Mutational analysis of a minibinder designed against an N-acetyltransferase

Target N-acetyltransferase: MLIQIETPDDIDAIHDLTSIAFEPMAYSDGTEAAIIGRLRASGDLTVSLVAEEDGEILGHVAFSPVMIDGVHAGWFGLGPMSVKPDRQRQGIGKALIARGLELLEKMGASGCALIGNPDVYRGAGFSSDGRLSYHDLDTRLVQHIVLHGPAPSGTLRFAPAFEN

Starting binder, 87 residues: MSEDVKTALQLLEIFEYRIKTSDNIESLKYFFEYIFMFILNDDDILDQFDKDEIKEIIKLKKELPTVKTKEEIMEIHDALYSILKKQ

Folding the sequences together gives this model.
């Protein structure tokens, strides 16, 4: 298994994987694949990684700039992330996250934030201290990892692609 | 060639696609700044190049804020890619 930066030839497969992976999720409105396409078109798809084996894409993760209190200060958001349903719980998602965070760190990013289940992301080093918020969501779901500099505080806003 | 140089080349290859498909000059320049930082913050990359090559990479990064067109961005991209690909 190899984790690589996306190529143009991967775009359709990423779209299809994302659609399949999110289809059964109760919290999904079916827009996650379109979000990735809009991130790409707007120049906000800073890190986009595929997990590949034998010419097949097994997983994908996207990272895009976010704002905290209206300012981009080197913070990125993780999401969407997809792993083929029959390949889940084999460490593919964790490997994708780890490689993405490594690239962001080398780029000089301050950190990464996400909205997600703490049980899923705690093992990748994400946590919440209640100081980062997203709308009225329970702050335990608003998680982050610091790469450089101080811990974040304030209101998180994702790239425009996430807003329809 | 080091693995990190290969990664930097892959970032430039996908960036070339983004230059061709986006009209958002500010977003392109922003993404390119992160690619430059990936290269210049990585001693494993820098160890592959001599002083003159590193000076040229730094010169290209300093030019980036002044460019205003996709054609100018592509010129910087192609020059940087050529330096890294020489291995």

The site on the target combines an N-terminal stretch from Gln4 to Ile11, a helix end and loop from Arg40 to Thr46, and a patch formed by His72, Phe76 and the helix bearing Arg99, Leu103, Lys106 and Met107. The binder meets it mainly through helices 1 and 2. All structures and binding effects described here are computed predictions, and none has been measured. Each design is built on, and compared with, the best one so far, called the reference. Mutations are always in the binder.

The first design carries Phe38Glu in helix 2, where the phenylalanine rests against target Leu103, Lys106 and Met107. The predicted affinity conferred by Phe38Glu trails that of the reference by a wide margin. No reliable bound arrangement emerges. A carboxylate is probably a poor substitute for an aromatic ring on this largely nonpolar surface, even with a lysine nearby. Phe38 is retained.

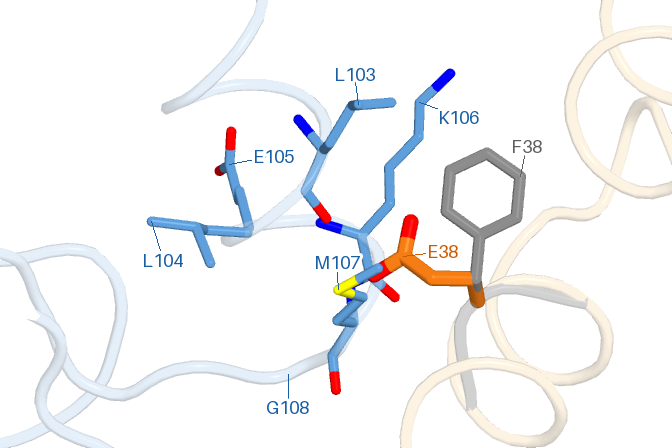
Phe38Glu laid onto the earlier design's pose near target Leu103, Lys106 and Met107, with the old side chain gray, the new one orange and target residues blue. The close-ups each come from a single predicted structure, whose polar contacts are dashed; the discussion ignores those that don't recur across predictions.

Arg18Lys changes a helix 1 residue that forms a salt bridge with target Glu6, lies against Arg40 despite their like charges, and both touches Leu45 and hydrogen bonds to its backbone. The modeled grip of this variant on the target loosens sharply. Lys18 keeps only the backbone bond, and binder Asn41 loses its bond to the backbone of target Lys106. Positive charge is evidently insufficient, and the broad, flat guanidinium group may fit here in a way that an amine cannot. The arginine stays.

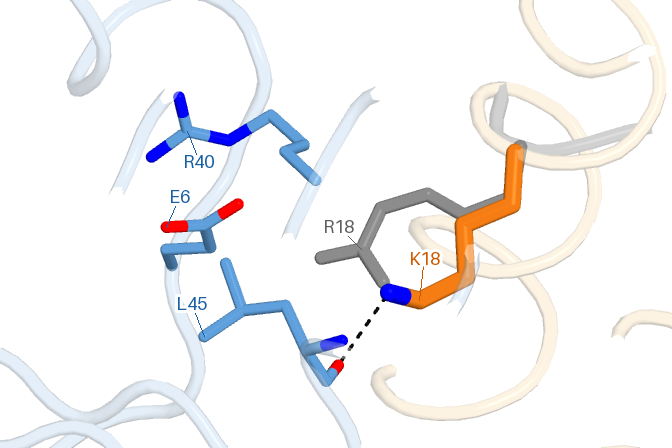
Arg18Lys with target Glu6, Arg40 and Leu45.

The next design pairs Tyr17Asn with Asp42Asn. The tyrosine in helix 1 covers target Pro8 and Ile11, and the aspartate, in the loop after helix 2, forms a salt bridge with target Lys106. After these mutations, the predicted affinity is much lower. Asn17 makes no lasting contact, Asn42 only grazes Lys106, and binder Arg18 separates from target Glu6. Loss of the ring's nonpolar cover is a plausible cause, but this design cannot separate it from loss of the charge. Neither mutation is kept.

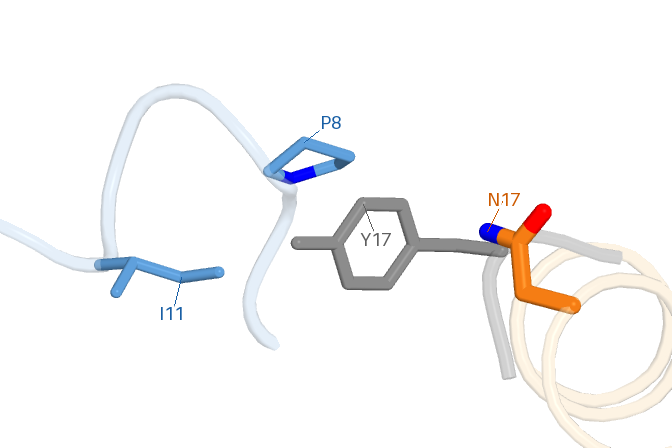
Tyr17Asn with target Pro8 and Ile11.

Asp4Thr and Tyr34Met are tested together. Asp4, early in helix 1, pairs with target Lys106, while Tyr34 in helix 2 hydrogen bonds to target His72 and contacts Phe76 and Met107. The modeled complex suggests that the pair greatly loosens binding. Thr4 hardly reaches Lys106, and Met34 lies against target Thr46, Phe76 and Met107 without the bond to His72. Binder Leu11 and Arg18 also lose contact with target Met107 and Glu6, respectively. Helix 1 may be less well seated, though either mutation could be responsible. The reference is unchanged.

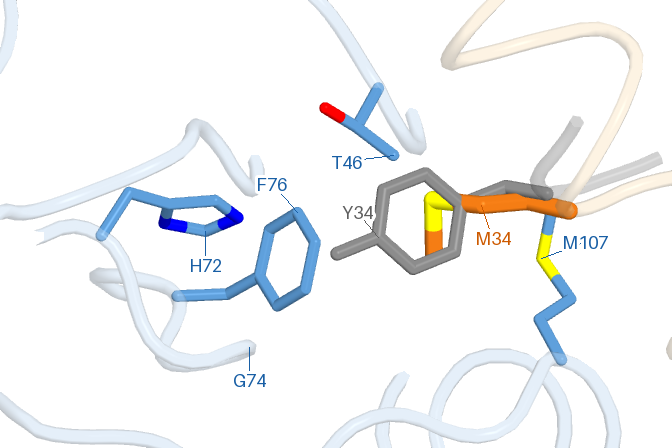
Tyr34Met with target Thr46, His72, Phe76 and Met107.

Phe31Gln is combined with Tyr34Leu, both in helix 2. Phe31 rests on target Thr46, and Tyr34 spans target His72, Phe76 and Met107. This variant is predicted to bind far more tightly than the reference. Gln31 stays against Thr46 and adds hydrogen bonds to it and to the backbone of target Gly43. Leu34 preserves the nonpolar contacts with Phe76 and Met107, and binder Tyr30 now reaches Phe76 too. An amide probably suits the polar groups around Thr46, and the smaller leucine may let the helix settle, but their contributions are not separable. This design becomes the reference.

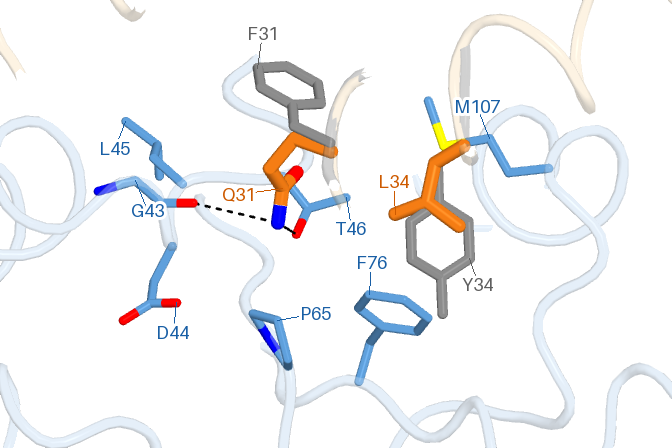
Phe31Gln and Tyr34Leu with target Gly43, Thr46, Phe76 and Met107.

Ile14Phe is introduced with Ile73Leu. Ile14 in helix 1 lies along target Ile5, Glu6, Thr7 and Pro8, whereas Ile73 in helix 5 has no persistent target contact. Given these mutations, predicted binding stays about level. Phe14 keeps target Ile5 and Glu6 but trades Thr7 and Pro8 for Leu45, while binder Arg18 loses its hold on Leu45 and its salt bridge to Glu6. Leu73 remains out of contact. The ring appears to redistribute contacts without net gain, and neither mutation is carried forward.

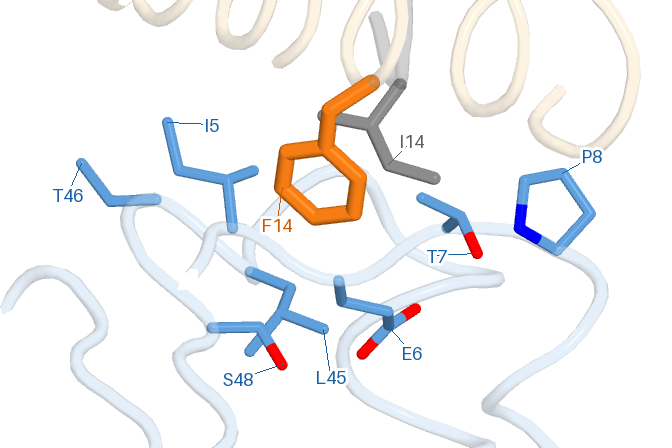
Ile14Phe with target Ile5, Glu6, Thr7, Pro8 and Leu45.

Asp42Gly removes the loop side chain that pairs with target Lys106. The computed affinity conferred by Asp42Gly roughly equals that of the reference. Gly42 scarcely meets the lysine, although binder Asn41 now leans against it. The salt bridge therefore seems dispensable in this background, which points tentatively to Tyr17Asn as the main liability in the earlier pairing with Asp42Asn. The reference keeps Asp42.

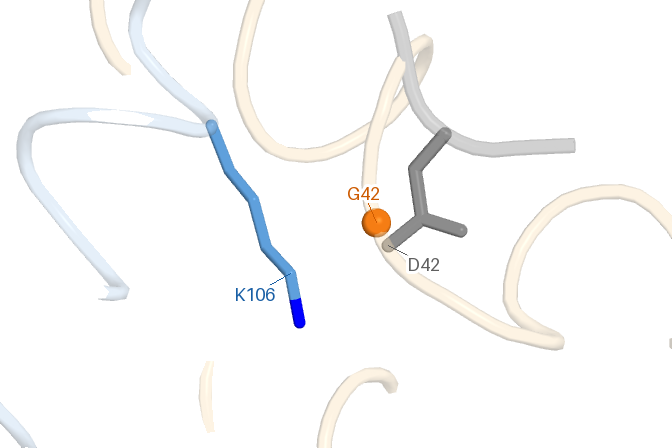
Asp42Gly with target Lys106.

Gln10Tyr alters a helix 1 residue that lies against target Ile5. The predicted grip of the Gln10Tyr variant loosens greatly. The variant has no dependable docked position, so contacts cannot explain the result. One possibility is that a rigid ring is too bulky beside the target's N-terminal strand, where glutamine can bend to fit. The mutation is discarded.

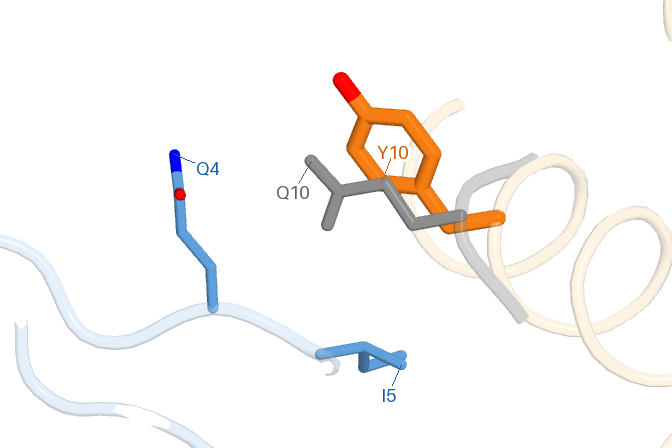
Gln10Tyr with target Gln4 and Ile5.

The following design contains Thr7Ala and Asp78Asn. Binder Thr7 in helix 1 hydrogen bonds to target Arg99, and Asp78 in helix 5 makes no stable contact with the target. After these mutations, the modeled affinity is far lower. Ala7 only brushes target Ile5 and Arg99, Asn78 stays clear, and the binder shifts, with its Ile14 leaving target Ile5, Thr7 and Pro8. A new salt bridge from binder Asp4 to Arg99 comes with an unfavorable approach to target Glu102. The lost hydroxyl may have helped position helix 1, although an indirect effect of Asp78Asn is not excluded. The reference stands.

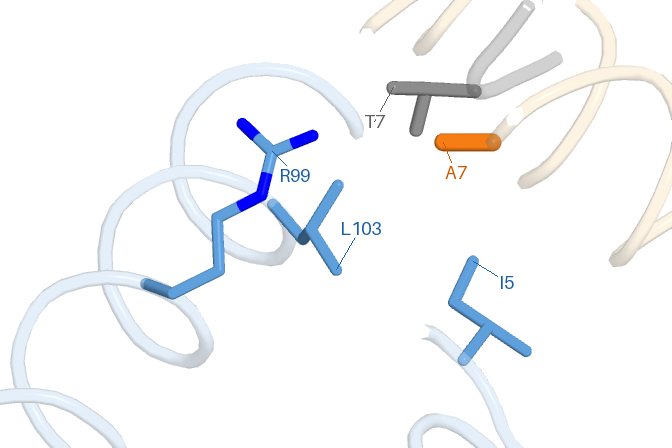
Thr7Ala with target Ile5, Arg99 and Leu103.

Ser22Val lies in the loop between helices 1 and 2, where the serine hydrogen bonds to the backbone of target Ala41 in the reference. The modeled complex suggests that Ser22Val tightens binding. Val22 sits against target Gly43, and binder Gln31 exchanges its earlier hydrogen bonds for one to the backbone of target Thr46. Because glycine has no side chain, it plausibly leaves a surface that a small branched residue can cover, outweighing the lost polar contacts. This design becomes the reference.

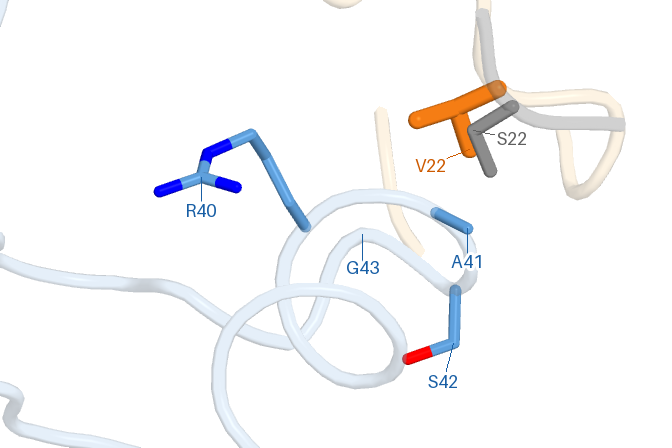
Ser22Val with target Arg40, Ala41, Ser42 and Gly43.

Glu3Ile changes a residue near the start of helix 1 that has no lasting target contact. This variant is expected to bind about as tightly as the reference. Ile3 is likewise out of contact, so the added nonpolar surface presumably has nothing on the target to cover. It is not adopted.

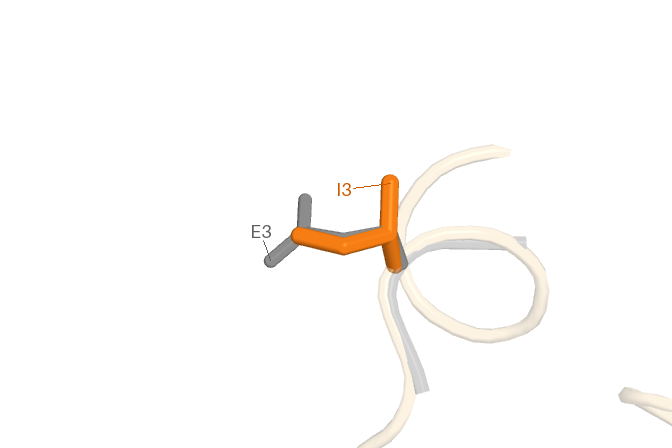
Glu3Ile, with no target residue close enough to be drawn.

Ile25Leu exchanges isomers at a helix 2 position that does not engage the target. Given Ile25Leu, computed binding stays essentially level. Leu25 also stays off the interface, consistent with a conservative change that the target does not sense. Ile25 is retained.

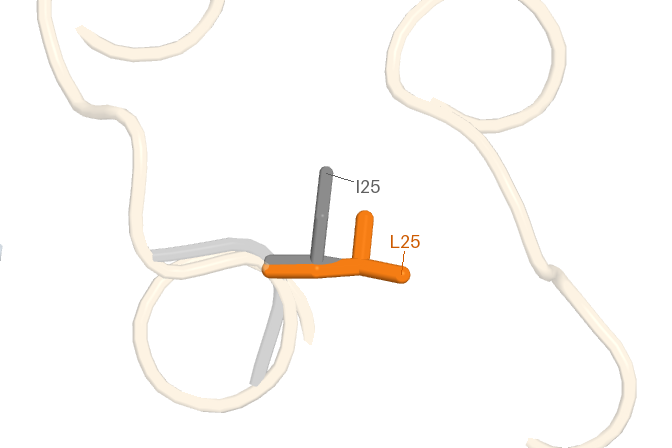
Ile25Leu, with no target residue near enough to show.

Ser27Asp replaces a helix 2 serine that sits against target Gly43. The predicted affinity conferred by Ser27Asp falls far short of that of the reference. Asp27 gives up that contact and brings its carboxylate close to target Asp44. Repulsion between the acids is the likely cause, and rearranged hydrogen bonds from binder Gln31 do not compensate. The serine stays.

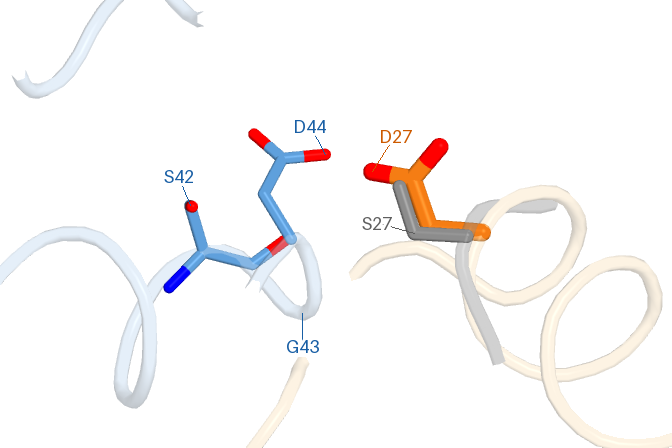
Ser27Asp with target Ser42, Gly43 and Asp44.

Ile14Phe is next combined with Thr21His. Ile14 runs along target Ile5 to Pro8, and Thr21, at the end of helix 1, only skims target Ala41. The modeled grip of this variant neither tightens nor loosens appreciably. His21 remains marginal, and Phe14 again contacts target Ile5, Glu6 and Leu45. Binder Arg18 withdraws from target Glu6 and Arg40, while binder Ser27 and Gln31 gain bonds to the backbone of target Gly43. These changes may offset one another, and the reference is retained.

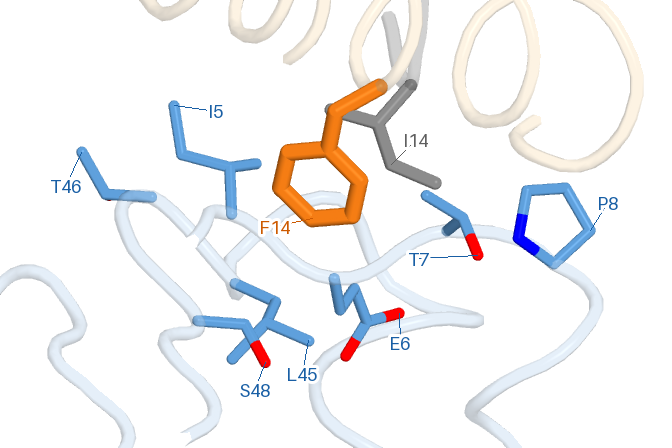
Ile14Phe with target Ile5 to Pro8, Leu45 and Thr46.

Another design joins Ile14Phe to Ser27Lys, altering the contacts with target Ile5 to Pro8 and with target Gly43, respectively. After these mutations, the predicted affinity is about the same. Phe14 takes up its previous contacts, and Lys27 touches Gly43 and forms a salt bridge with target Asp44. Binder Arg18 turns from target Glu6 toward Gly43. Every Phe14 design loses the Arg18 salt bridge with little predicted net cost, so that bridge alone may not explain the Arg18Lys result. Neither mutation is kept.

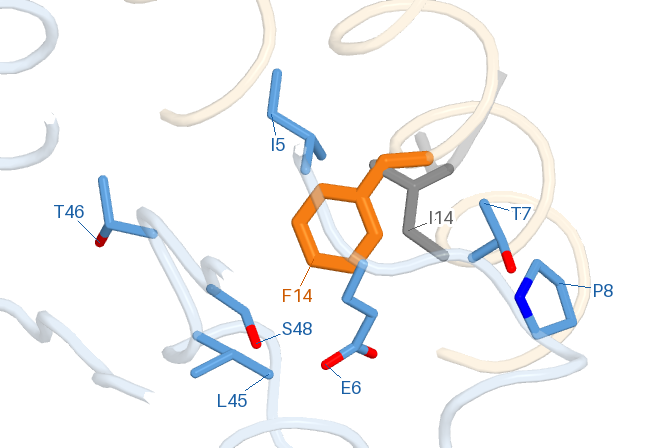
Ile14Phe with target Ile5, Glu6, Pro8 and Leu45.

Leu11Asp is tested with Ser27Met. Leu11 in helix 1 bridges target Ile5 and Met107, and Ser27 adjoins target Gly43. The modeling suggests that this pair severely loosens binding. No trustworthy complex is obtained. Placing a charge between nonpolar side chains is the more likely cause, since position 27 accommodates the similarly long lysine, but Ser27Met is not tested alone. Both mutations are discarded.

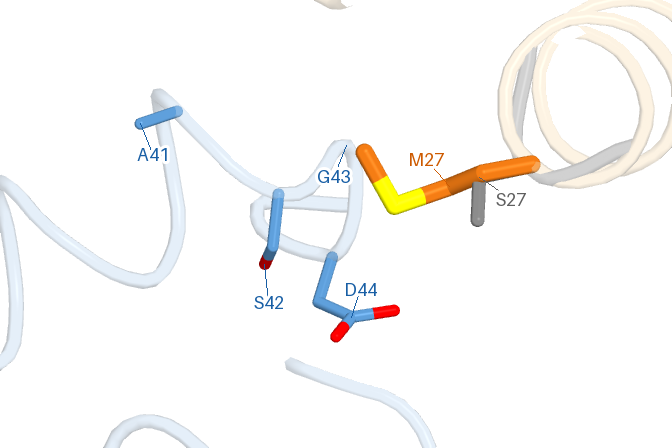
Ser27Met laid onto the earlier design's pose, with target Ser42, Gly43 and Asp44.

Ser27Lys is also paired with Asp44Ser. Ser27 contacts target Gly43, while the binder's own Asp44, in helix 3, has no sustained target contact. This variant is predicted to bind about as tightly as the reference. Lys27 again lies against target Gly43 and Asp44 and pairs with the latter's carboxylate, and binder Ser44 stays uninvolved. A probably exposed salt bridge may gain little over contact with water. The reference is unchanged.

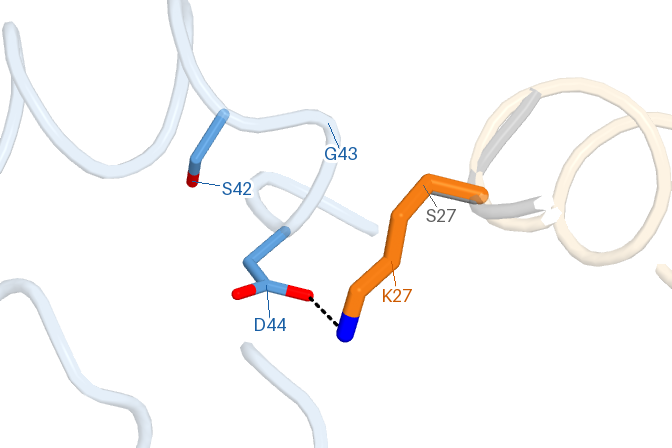
Ser27Lys with target Ser42, Gly43 and Asp44.

The best design overall carries Ser22Val, Phe31Gln and Tyr34Leu. It has a confidently modeled interface and is predicted to bind far more tightly than the starting binder.

Final sequence: MSEDVKTALQLLEIFEYRIKTVDNIESLKYQFELIFMFILNDDDILDQFDKDEIKEIIKLKKELPTVKTKEEIMEIHDALYSILKKQ

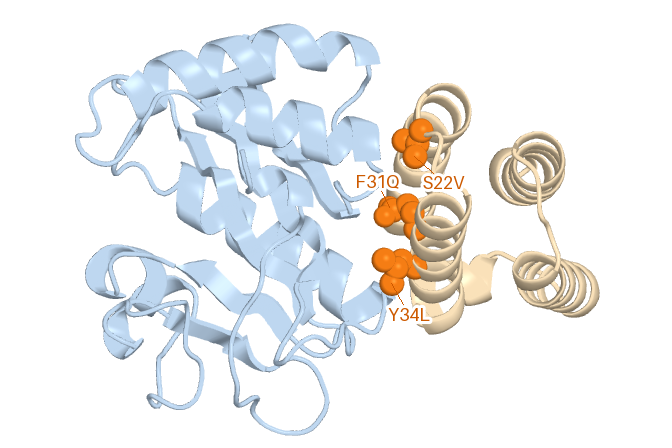
The final complex, with the target pale blue, the binder pale orange and the side chains that differ from the start as orange spheres.

The predictions favor a nonpolar center, with binder Leu11, Leu34, Met37 and Phe38 gathered around target Met107 and extending to Ile5, Phe76 and Leu103. Along the target's 40s loop, they favor a small nonpolar residue, binder Val22, over Gly43, and a polar one, binder Gln31, at Thr46, the latter supported only together with Leu34. On helix 1, they favor keeping arginine at 18 and glutamine at 10. Evidence from paired mutations also supports an aromatic ring at 17, a hydroxyl at 7 and, less clearly, aspartate at 4. Position 14 accepts isoleucine or phenylalanine, and position 27 serine or lysine.

The predictions disfavor acids at binder positions 38 and 27, and probably 11, as well as tyrosine at 10 and lysine at 18. Removing the salt bridge at 42 or adding one at 27 changes predicted binding little, as do the mutations tested alone outside the interface.